# Changing a nanobody against an HxlR family regulator

Our target is a DNA-binding HxlR family transcriptional regulator from Methanococcus maripaludis.

Target sequence: MILKLINKKHVKEILYLLNSADELYFAEICKNIPEAHNGSINRTLQELYDFKMVSKREEGTTKLSKTFYSISILGMESLKFYELEEKLEEKYCTNGPII

Starting nanobody, numbered sequentially along the chain: EVQLQASGGGLVQAGGSLRLSCAASGRPLSSFNVAWFRQAPGKEREFVTAINRRDGSTSYTDSVKGRFTISRDNAKNTVYLEMNSLKPEDTAVYYCATIINYGGSFSPANVRATYWGQGTQVTVSS

Modelled complex:
């Protein structure tokens, strides 16, 4: 389940982005992943929230609220999968593109 | 949104010192990983140093180790770059930025800037 989720499109970028700051609101996240549609980012954030890899809080008045996202402990620990993948490929995968 | 402004540049003789400031508005800089970059004439912008938001650990490119120090003053919402033993090759526009780190430690290969400040010129004469 974790490996399936963290391999979905934009998840790696979102988790590293949220790990680089205490929290970011939705528009900040979208600005920093310009190749992605806002709707796609929103759905991905909801999946990460449902899986407890990110947390969210609301700030502001009833007229002008913002949703802020932050990486959870599970999300931070999940980054270790990406780090291990990079280390293994760097150490043991010496072939360049063949095709 | 966070807005950054680098300042404190100027003209200095080789062997001299400067302190650059990166002031932020909008958000606390303590909430972000912060880095200094520089761009010499005719060259691409390069990573100089960074400070981690969680534990305050620092990283430096090899050419500035022992001469430059990054630090943070949360009360002033400011990150500093103390530059000592300046050399003509340190001449550049210096920029501060918030960064994403894609690895366990800061390195030029693992960082990408997110919010950029306006730069400040540092010129070191021989």
């Amino acid at each position: 389940m974790i490996l399936k989720l963290i391999n979905k499109k934009h998840v790696k970028e979102i988790l590293y982005l949220l790990n680089s700051a205490d929290e970011l609101y939705f528009a900040e996240i979208c600005k920093n992943i310009p190749e992605a549609h806002n709707g796609s980012i929103n759905r991905t954030l909801q999946e990460l929230y449902d899986f407890k890899m990110v947390s969210k809080r609301e700030e502001g008045t009833t007229k002008l609220s913002k949703t802020f996202y932050s990486i959870s402990i599970l999300g931070m620990e999940s980054l270790k999968f990406y780090e291990l993948e990079e280390k293994l490929e760097e150490k043991y995968c010496t072939n360049g593109p063949i095709i | 949104e966070v807005q950054l402004q680098a300042s404190g540049g100027g003209l200095v003789q080789a062997g001299g010192s400067l302190r650059l400031s990166c002031a932020a508005s909008g958000r606390p800089l303590s909430s972000f990983n912060v880095a200094w970059f520089r761009q010499a004439p005719g060259k691409e912008r390069e990573f100089v140093t960074a400070i981690n938001r969680r534990d305050g650990s620092t990283s430096y490119t090899d050419s500035v180790k022992g001469r430059f120090t990054i630090s943070r003053d949360n009360a002033k919402n400011t990150v500093y770059l103390e530059m000592n033993s300046l050399k003509p090759e340190d001449t550049a526009v210096y920029y501060c930025a918030t960064i994403i780190n894609y690895g366990g430690s800061f390195s030029p290969a693992n960082v990408r800037a997110t919010y950029w400040g306006q730069g400040t010129q540092v010129t070191v004469s021989s």

Every structure and every shift in binding we discuss is computed rather than measured.

## p.Ser30Gln

We begin in the binder's CDR1, where p.Ser30Gln leaves the predicted hold on the target about as it was. Neither serine nor glutamine makes a lasting contact, so the extra length seems to have nothing to act on. We keep the starting design.

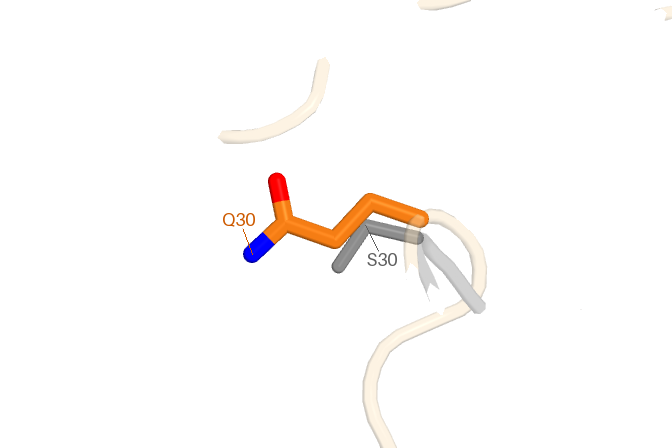
The p.Ser30Gln change, with the old side chain gray and the new one orange; target residues, blue in these close-ups, are too distant to appear here. Dashes in these pictures mark polar contacts in a single prediction; the discussion ignores those that don't recur across predictions.

## p.Phe32Lys/p.Tyr102Trp/p.Gly103Ser

Swapped into the starting design, p.Phe32Lys/p.Tyr102Trp/p.Gly103Ser severely impairs predicted binding. Beforehand, the binder's Phe32 rests on target Ala21, while in CDR3, Tyr102 leans on target Tyr16 and Gly103 skims Tyr16 and Glu83. Afterwards, the binder cannot be placed reliably. Trading a hydrophobic ring for a charge may hurt, but we cannot separate these changes, and we keep none.

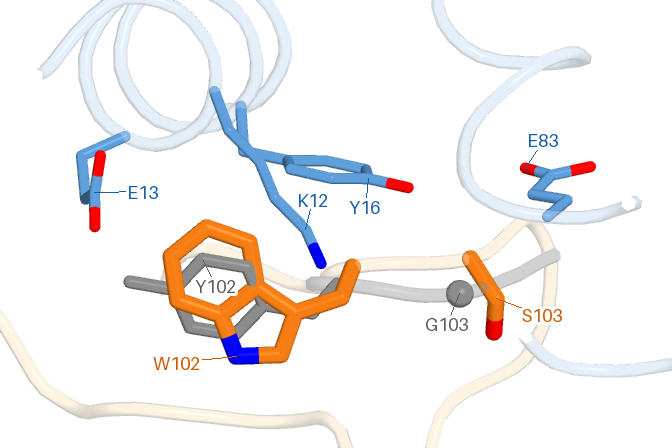
The p.Tyr102Trp/p.Gly103Ser changes near target Lys12, Glu13, Tyr16 and Glu83, with the variant laid onto the earlier pose.

## p.Ile100Trp

With p.Ile100Trp, the binder is predicted to associate far more readily than the starting design. In CDR3, isoleucine touches the target's Tyr16, Leu17 and Ser20; tryptophan lies against Glu13, Tyr16 and Leu17. Binder Tyr102 shifts from target Tyr16 to Lys12, and binder Arg112 loses its hydrogen bond to the backbone of target Asn32.

Why might that trade pay? The broad indole ring probably covers this partly hydrophobic helical surface better than isoleucine can. This becomes the best design so far.

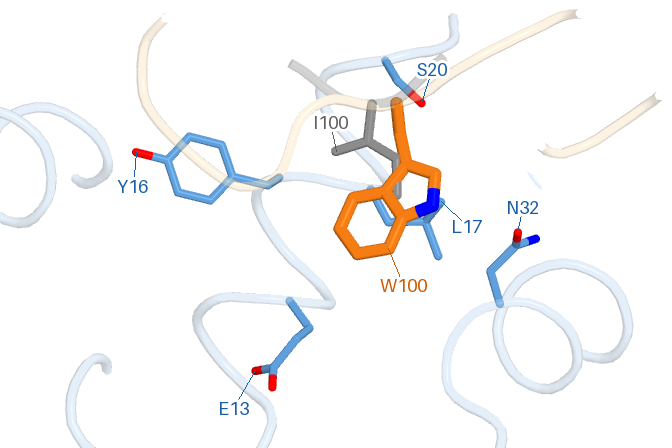
The p.Ile100Trp change among target Glu13, Tyr16, Leu17, Ser20 and Asn32.

## p.Arg27Val/p.Gly103Tyr/p.Thr114Gln

Benchmarked against the best design so far, p.Arg27Val/p.Gly103Tyr/p.Thr114Gln ranks far lower for predicted binding. In CDR1, Arg27 supplies a salt bridge to target Glu28 and a hydrogen bond to the backbone of Glu23, and valine's side chain can provide neither. The other changes disturb CDR3 beside target Tyr16, Glu86 and Asn32. No dependable binding arrangement emerges, so the arginine's loss is only a suspect. We discard this candidate.

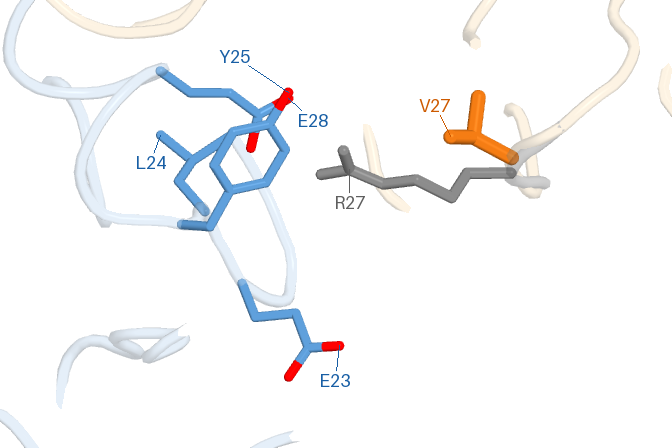
The p.Arg27Val change near target Glu23, Leu24, Tyr25 and Glu28, with the variant superimposed on the earlier pose.

## p.Asn33Thr

Next, p.Asn33Thr in CDR1 is expected to weaken the complex. Both residues pair backbone to backbone with target Ser20, but threonine replaces asparagine's snug contact with another hydrogen bond to that backbone. In CDR2, Arg53 loses its own bond there, although it gains contact with target Asp22, and Arg54 reaches target Met76. Perhaps the branched threonine unsettles the fit around Ser20. Asn33 stays.

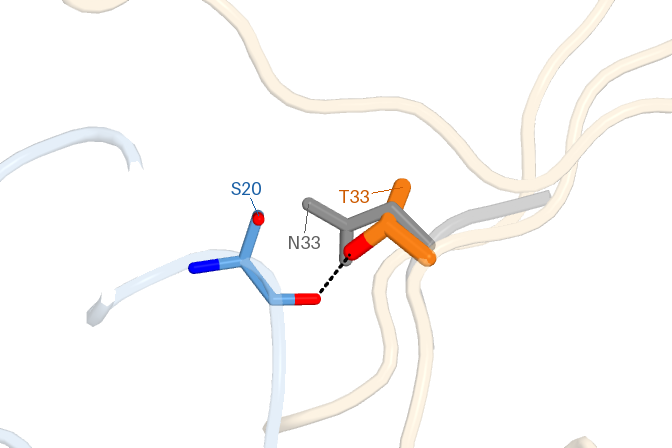
The p.Asn33Thr change beside target Ser20.

## p.Asn33Thr/p.Trp100Ile/p.Asn101Tyr

The combination p.Asn33Thr/p.Trp100Ile/p.Asn101Tyr leaves the modelled hold far looser than in the best design so far. It repeats the unfavorable threonine, removes the tryptophan from the target helix, and puts a large ring where Asn101 only grazes target Tyr16. The binder's placement becomes uncertain. Our earlier candidates suggest the first two changes both cost something, leaving the tyrosine's role unknown. Nothing carries forward.

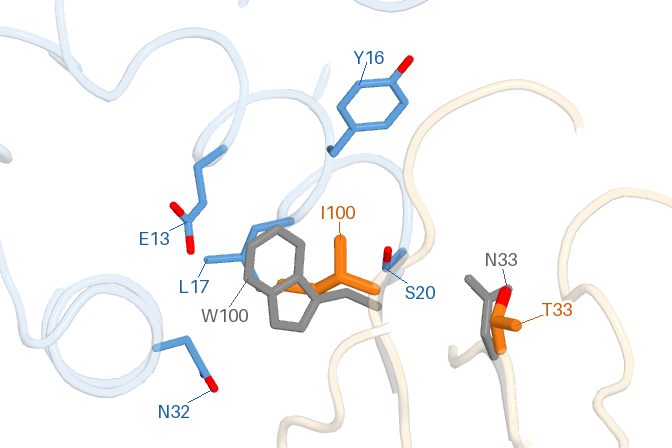
The p.Trp100Ile/p.Asn33Thr changes with target Glu13, Tyr16, Leu17, Ser20 and Asn32.

## p.Phe32Asp/p.Tyr102Ile/p.Gly104Arg

Introduced into the best design so far, p.Phe32Asp/p.Tyr102Ile/p.Gly104Arg sharply reduces predicted binding. Aspartate only brushes target Ala21, where phenylalanine sat firmly. Ile102 contacts target Lys12 and Tyr16 instead of Lys12 and Glu13, and binder Tyr115 no longer rests against target Glu28.

Arg104 reaches target Glu83, an apparently good charge match, but also meets the positive Lys87. That mixed environment, or burying a charge at position 32, could contribute. We drop these changes.

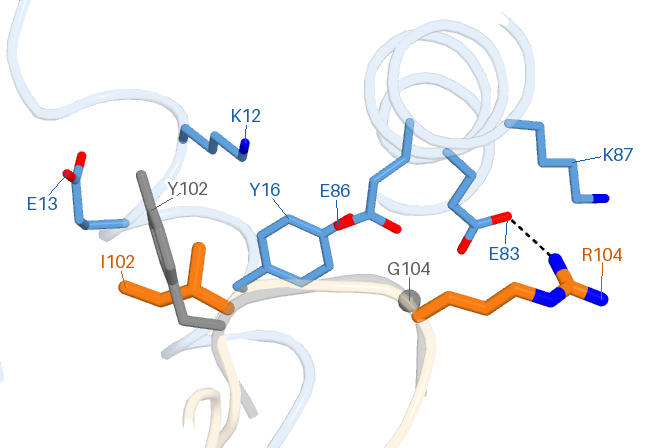
The p.Gly104Arg/p.Tyr102Ile changes near target Lys12, Glu13, Tyr16, Glu83, Glu86 and Lys87.

## p.Gly103Trp

Carrying p.Gly103Trp, the binder is predicted to associate less readily than the best design so far. Glycine hardly reaches target Tyr16 and Glu86, whereas tryptophan lies against Glu83 and Glu86, and the backbone of binder Tyr102 gains a hydrogen bond to Tyr16. These gains do not explain the decline. Possibly, in this setting, covering acidic side chains or restricting the loop costs more than the ring earns. We keep glycine.

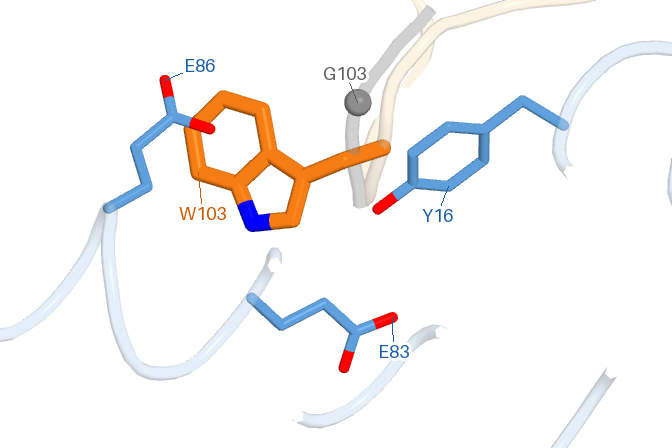
The p.Gly103Trp change with target Tyr16, Glu83 and Glu86.

## p.Asn101Ile

Measured only against our best design so far in the model, p.Asn101Ile ranks about equally for predicted binding. Asparagine has just a glancing contact with target Tyr16. With isoleucine, the binder's backbone bonds to target Ser20, and Tyr102 regains contact with Tyr16. The new side chain finds no partner of its own, which may be why little changes. Asn101 remains.

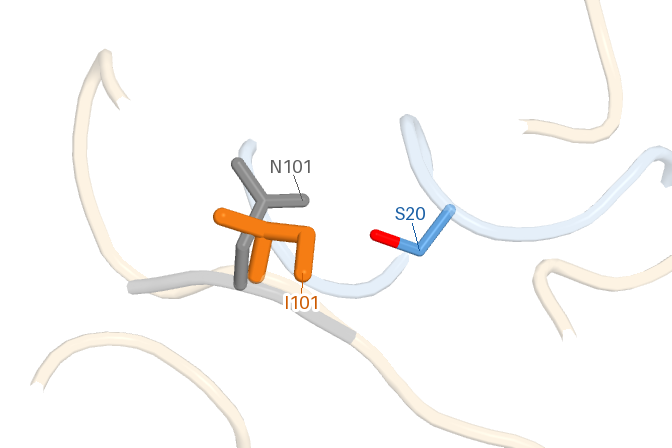
The p.Asn101Ile change beside target Ser20.

## p.Ser31Lys

Back in CDR1, p.Ser31Lys is expected to weaken the complex. Lysine keeps the backbone pairing and close contact with target Asp22, but loses serine's additional hydrogen bond. Binder Arg53 also loses its salt bridge to Asp22. So a positive charge beside an aspartate brings no automatic reward: the long side chain seems to disrupt an existing network. We retain serine.

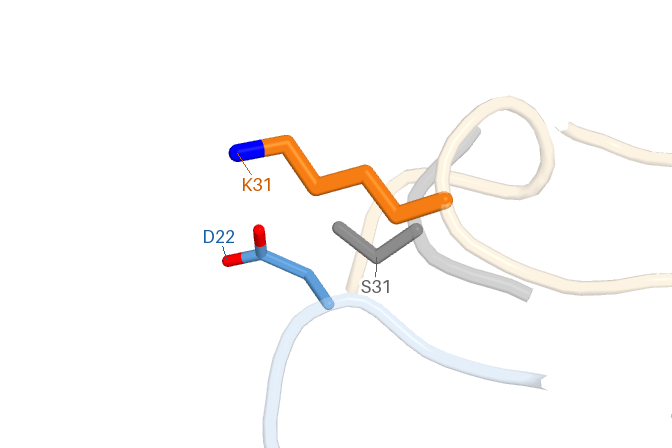
The p.Ser31Lys change beside target Asp22.

## p.Gly103Val

With p.Gly103Val, the predicted hold is far looser than in the best design so far. Valine touches target Glu86, while binder Arg53 loses its hydrogen bond to the backbone of target Ser20. That hardly accounts for so large a drop. A branched side chain may restrict a CDR3 shape that glycine allows, so we leave it behind.

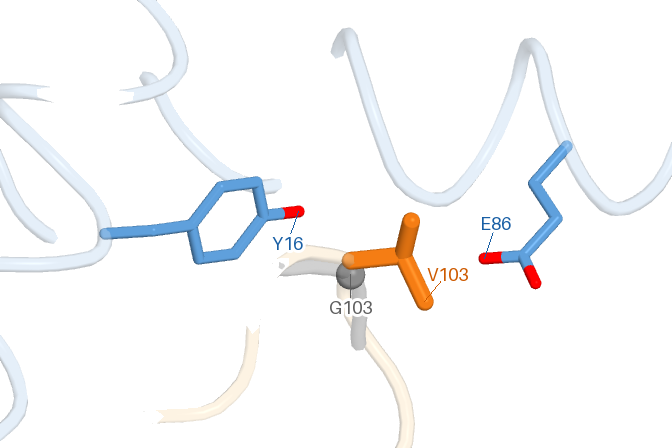
The p.Gly103Val change near target Tyr16 and Glu86.

## p.Ser31Ile/p.Gly103Ser/p.Tyr115Leu

Swapped into the best design so far, p.Ser31Ile/p.Gly103Ser/p.Tyr115Leu greatly impairs predicted binding. The binder's Ser31 and Tyr115 hydrogen bond to target Asp22 and Glu28 respectively, and their hydrocarbon replacements lack the hydroxyl groups for that job. Ser103 also removes a flexible glycine. Without a trustworthy model of the complex, we cannot divide the blame, and the candidate is set aside.

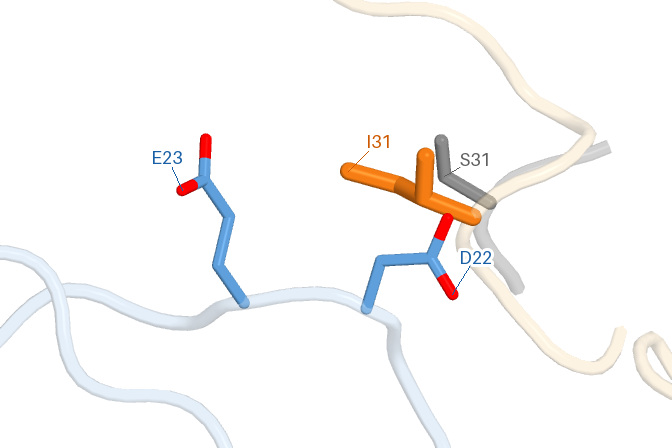
The p.Ser31Ile change near target Asp22 and Glu23.

## p.Arg53His/p.Gly103Trp/p.Thr114Met

With p.Arg53His/p.Gly103Trp/p.Thr114Met, the binder is predicted to associate far more readily than the best design so far. In CDR2, histidine keeps arginine's hydrogen bonds to the backbones of target Asn19 and Ala21, loses the one to Ser20, and exchanges the Asp22 salt bridge for a hydrogen bond and close contact. Binder Arg54 gains contact with target Met76.

In CDR3, Trp103 now lies against target Tyr82 and Glu86, with its backbone bonded to Tyr16. And where Thr114 touches only target Asn32, methionine also reaches Leu17 and Leu24, a natural match for its flexible, nonpolar side chain.

Remember that Trp103 alone lowers predicted binding. It may fit better in this company, or the other changes may outweigh its cost. We carry all three forward as the best design so far.

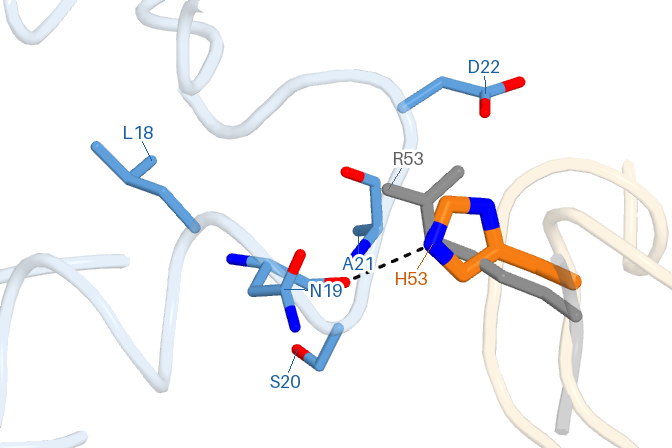
The p.Arg53His change beside target Leu18, Asn19, Ser20, Ala21 and Asp22.

## p.Ser31Tyr/p.Phe32Tyr/p.Tyr115Pro

Set against that design, p.Ser31Tyr/p.Phe32Tyr/p.Tyr115Pro ranks far lower for predicted binding. Tyr31 keeps the backbone pairing with target Asp22 but loses serine's extra bond. Tyr32 stays on target Ala21 and bonds to Glu28, which Pro115 abandons. Binder Met114 also slips off target Leu17.

New polar contacts appear, including a salt bridge from binder Arg27 to target Glu23, yet they evidently do not compensate. Proline may distort the end of CDR3, though that is untested alone. We keep none of this.

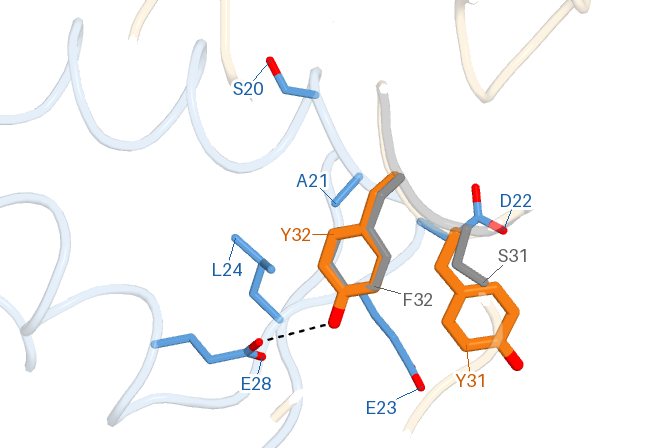
The p.Ser31Tyr/p.Phe32Tyr changes with target Ser20, Ala21, Asp22, Glu23, Leu24 and Glu28.

## p.Met114His

On its own, p.Met114His is expected to weaken the complex greatly. Histidine forms a hydrogen bond to target Ser20, and binder Arg54 gains one to the backbone of target Asn19, but methionine's contacts with Leu17, Leu24 and Asn32 disappear. We can infer that nonpolar contact with those leucines is worth more than the new bonds. Met114 stays.

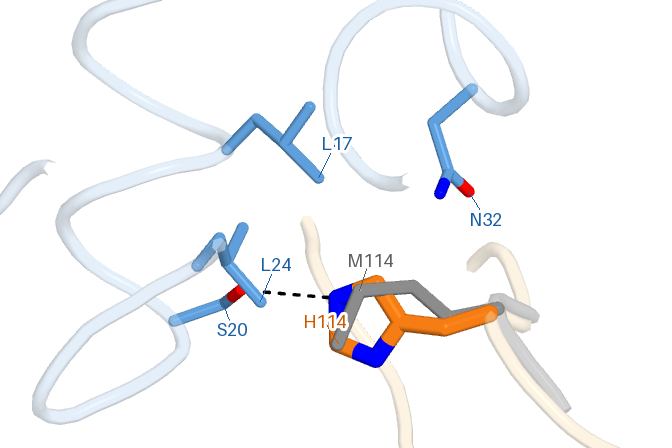
The p.Met114His change among target Leu17, Ser20, Leu24 and Asn32.

## p.Phe32Leu/p.Asn33Asp/p.Tyr102Asp

The changes p.Phe32Leu/p.Asn33Asp/p.Tyr102Asp leave the modelled hold looser than in the best design so far. Leu32 and Asp33 preserve the contacts with target Ala21 and Ser20, but Asp102 scarcely reaches Lys12, Glu13 and Tyr16, which tyrosine covers. Despite small gains elsewhere, binder Ser31 loses its extra bond to target Asp22, and His53 loses its bonds to the target backbone. Added negative charge may suit this acidic neighborhood poorly. We pass over this candidate.

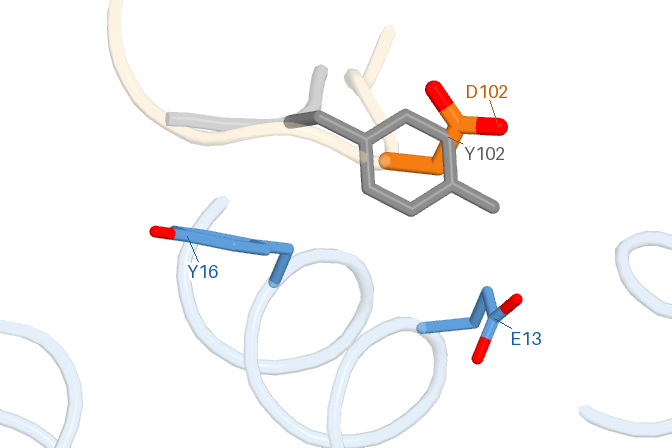
The p.Tyr102Asp change near target Glu13 and Tyr16, with the old binder laid onto the new pose.

## p.Ser31Gly/p.Tyr102Ile/p.Tyr115Asp

Placed in the best design so far, p.Ser31Gly/p.Tyr102Ile/p.Tyr115Asp does not appreciably alter predicted binding. Gly31 retains only the backbone pairing with target Asp22, Ile102 makes just faint contact with target Lys12 and Tyr16, and binder Trp103 leaves target Glu86. Asp115 gives up tyrosine's bond to target Glu28 and sits near that like charge, but forms a salt bridge with Lys31.

Meanwhile, binder Glu1, Phe32 and Arg54 gain contacts with target Glu28, Leu24 and Asn19, respectively. Gains and losses may cancel, and we keep the existing design.

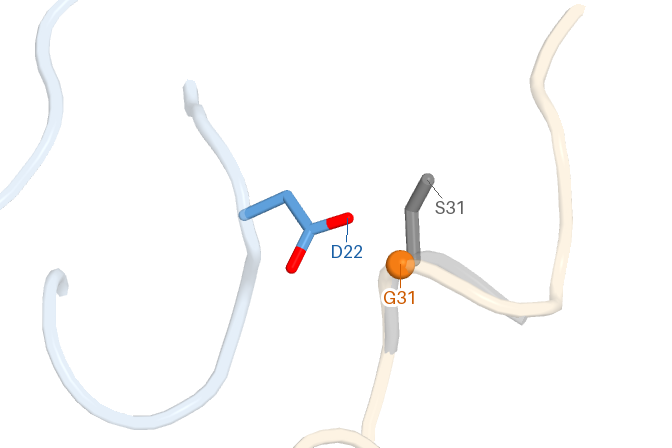
The p.Ser31Gly change beside target Asp22.

## The design with p.Arg53His/p.Ile100Trp/p.Gly103Trp/p.Thr114Met

Our overall best carries these four changes. It is predicted to bind far better than the start, with a confidently modelled interface.

Final sequence: EVQLQASGGGLVQAGGSLRLSCAASGRPLSSFNVAWFRQAPGKEREFVTAINHRDGSTSYTDSVKGRFTISRDNAKNTVYLEMNSLKPEDTAVYYCATIWNYWGSFSPANVRAMYWGQGTQVTVSS

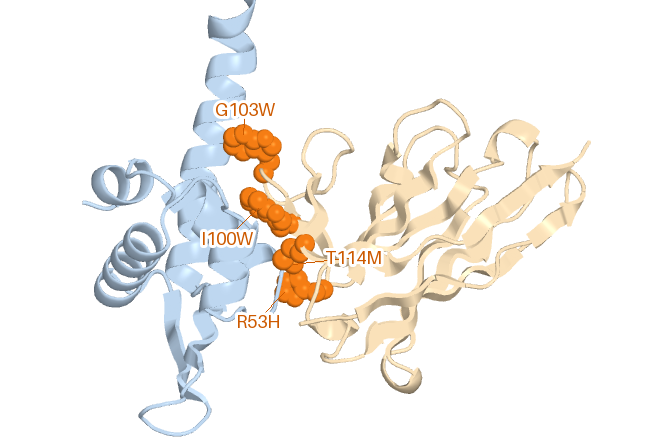
The whole final complex, with the target pale blue, the binder pale orange and the changed side chains as orange spheres.

So what does this target want? The predictions favor nonpolar coverage from CDR3: a broad ring at binder position 100 over target Tyr16 and Leu17, and methionine rather than histidine at 114, reaching Leu17 and Leu24. Trp103 against target Tyr82 and Glu86 is supported only alongside His53 and Met114.

Along the target's Asn19 to Asp22 stretch, they favor a precise polar fit, with a small residue at binder position 31, asparagine at 33, and hydrogen bonding from His53 and Arg54. Phe32 supplies nonpolar contact with target Ala21, and Arg27 pairs with Glu28, though neither is tested alone. Tyr102 and Tyr115 contribute contacts but can be replaced in at least one combination, while positions 30 and 101 tolerate the single changes tried.

The predictions argue against bulk at 31, threonine at 33 and valine at 103, and against assuming that an added hydrogen bond or a nearby opposite charge will repay a disturbed fit.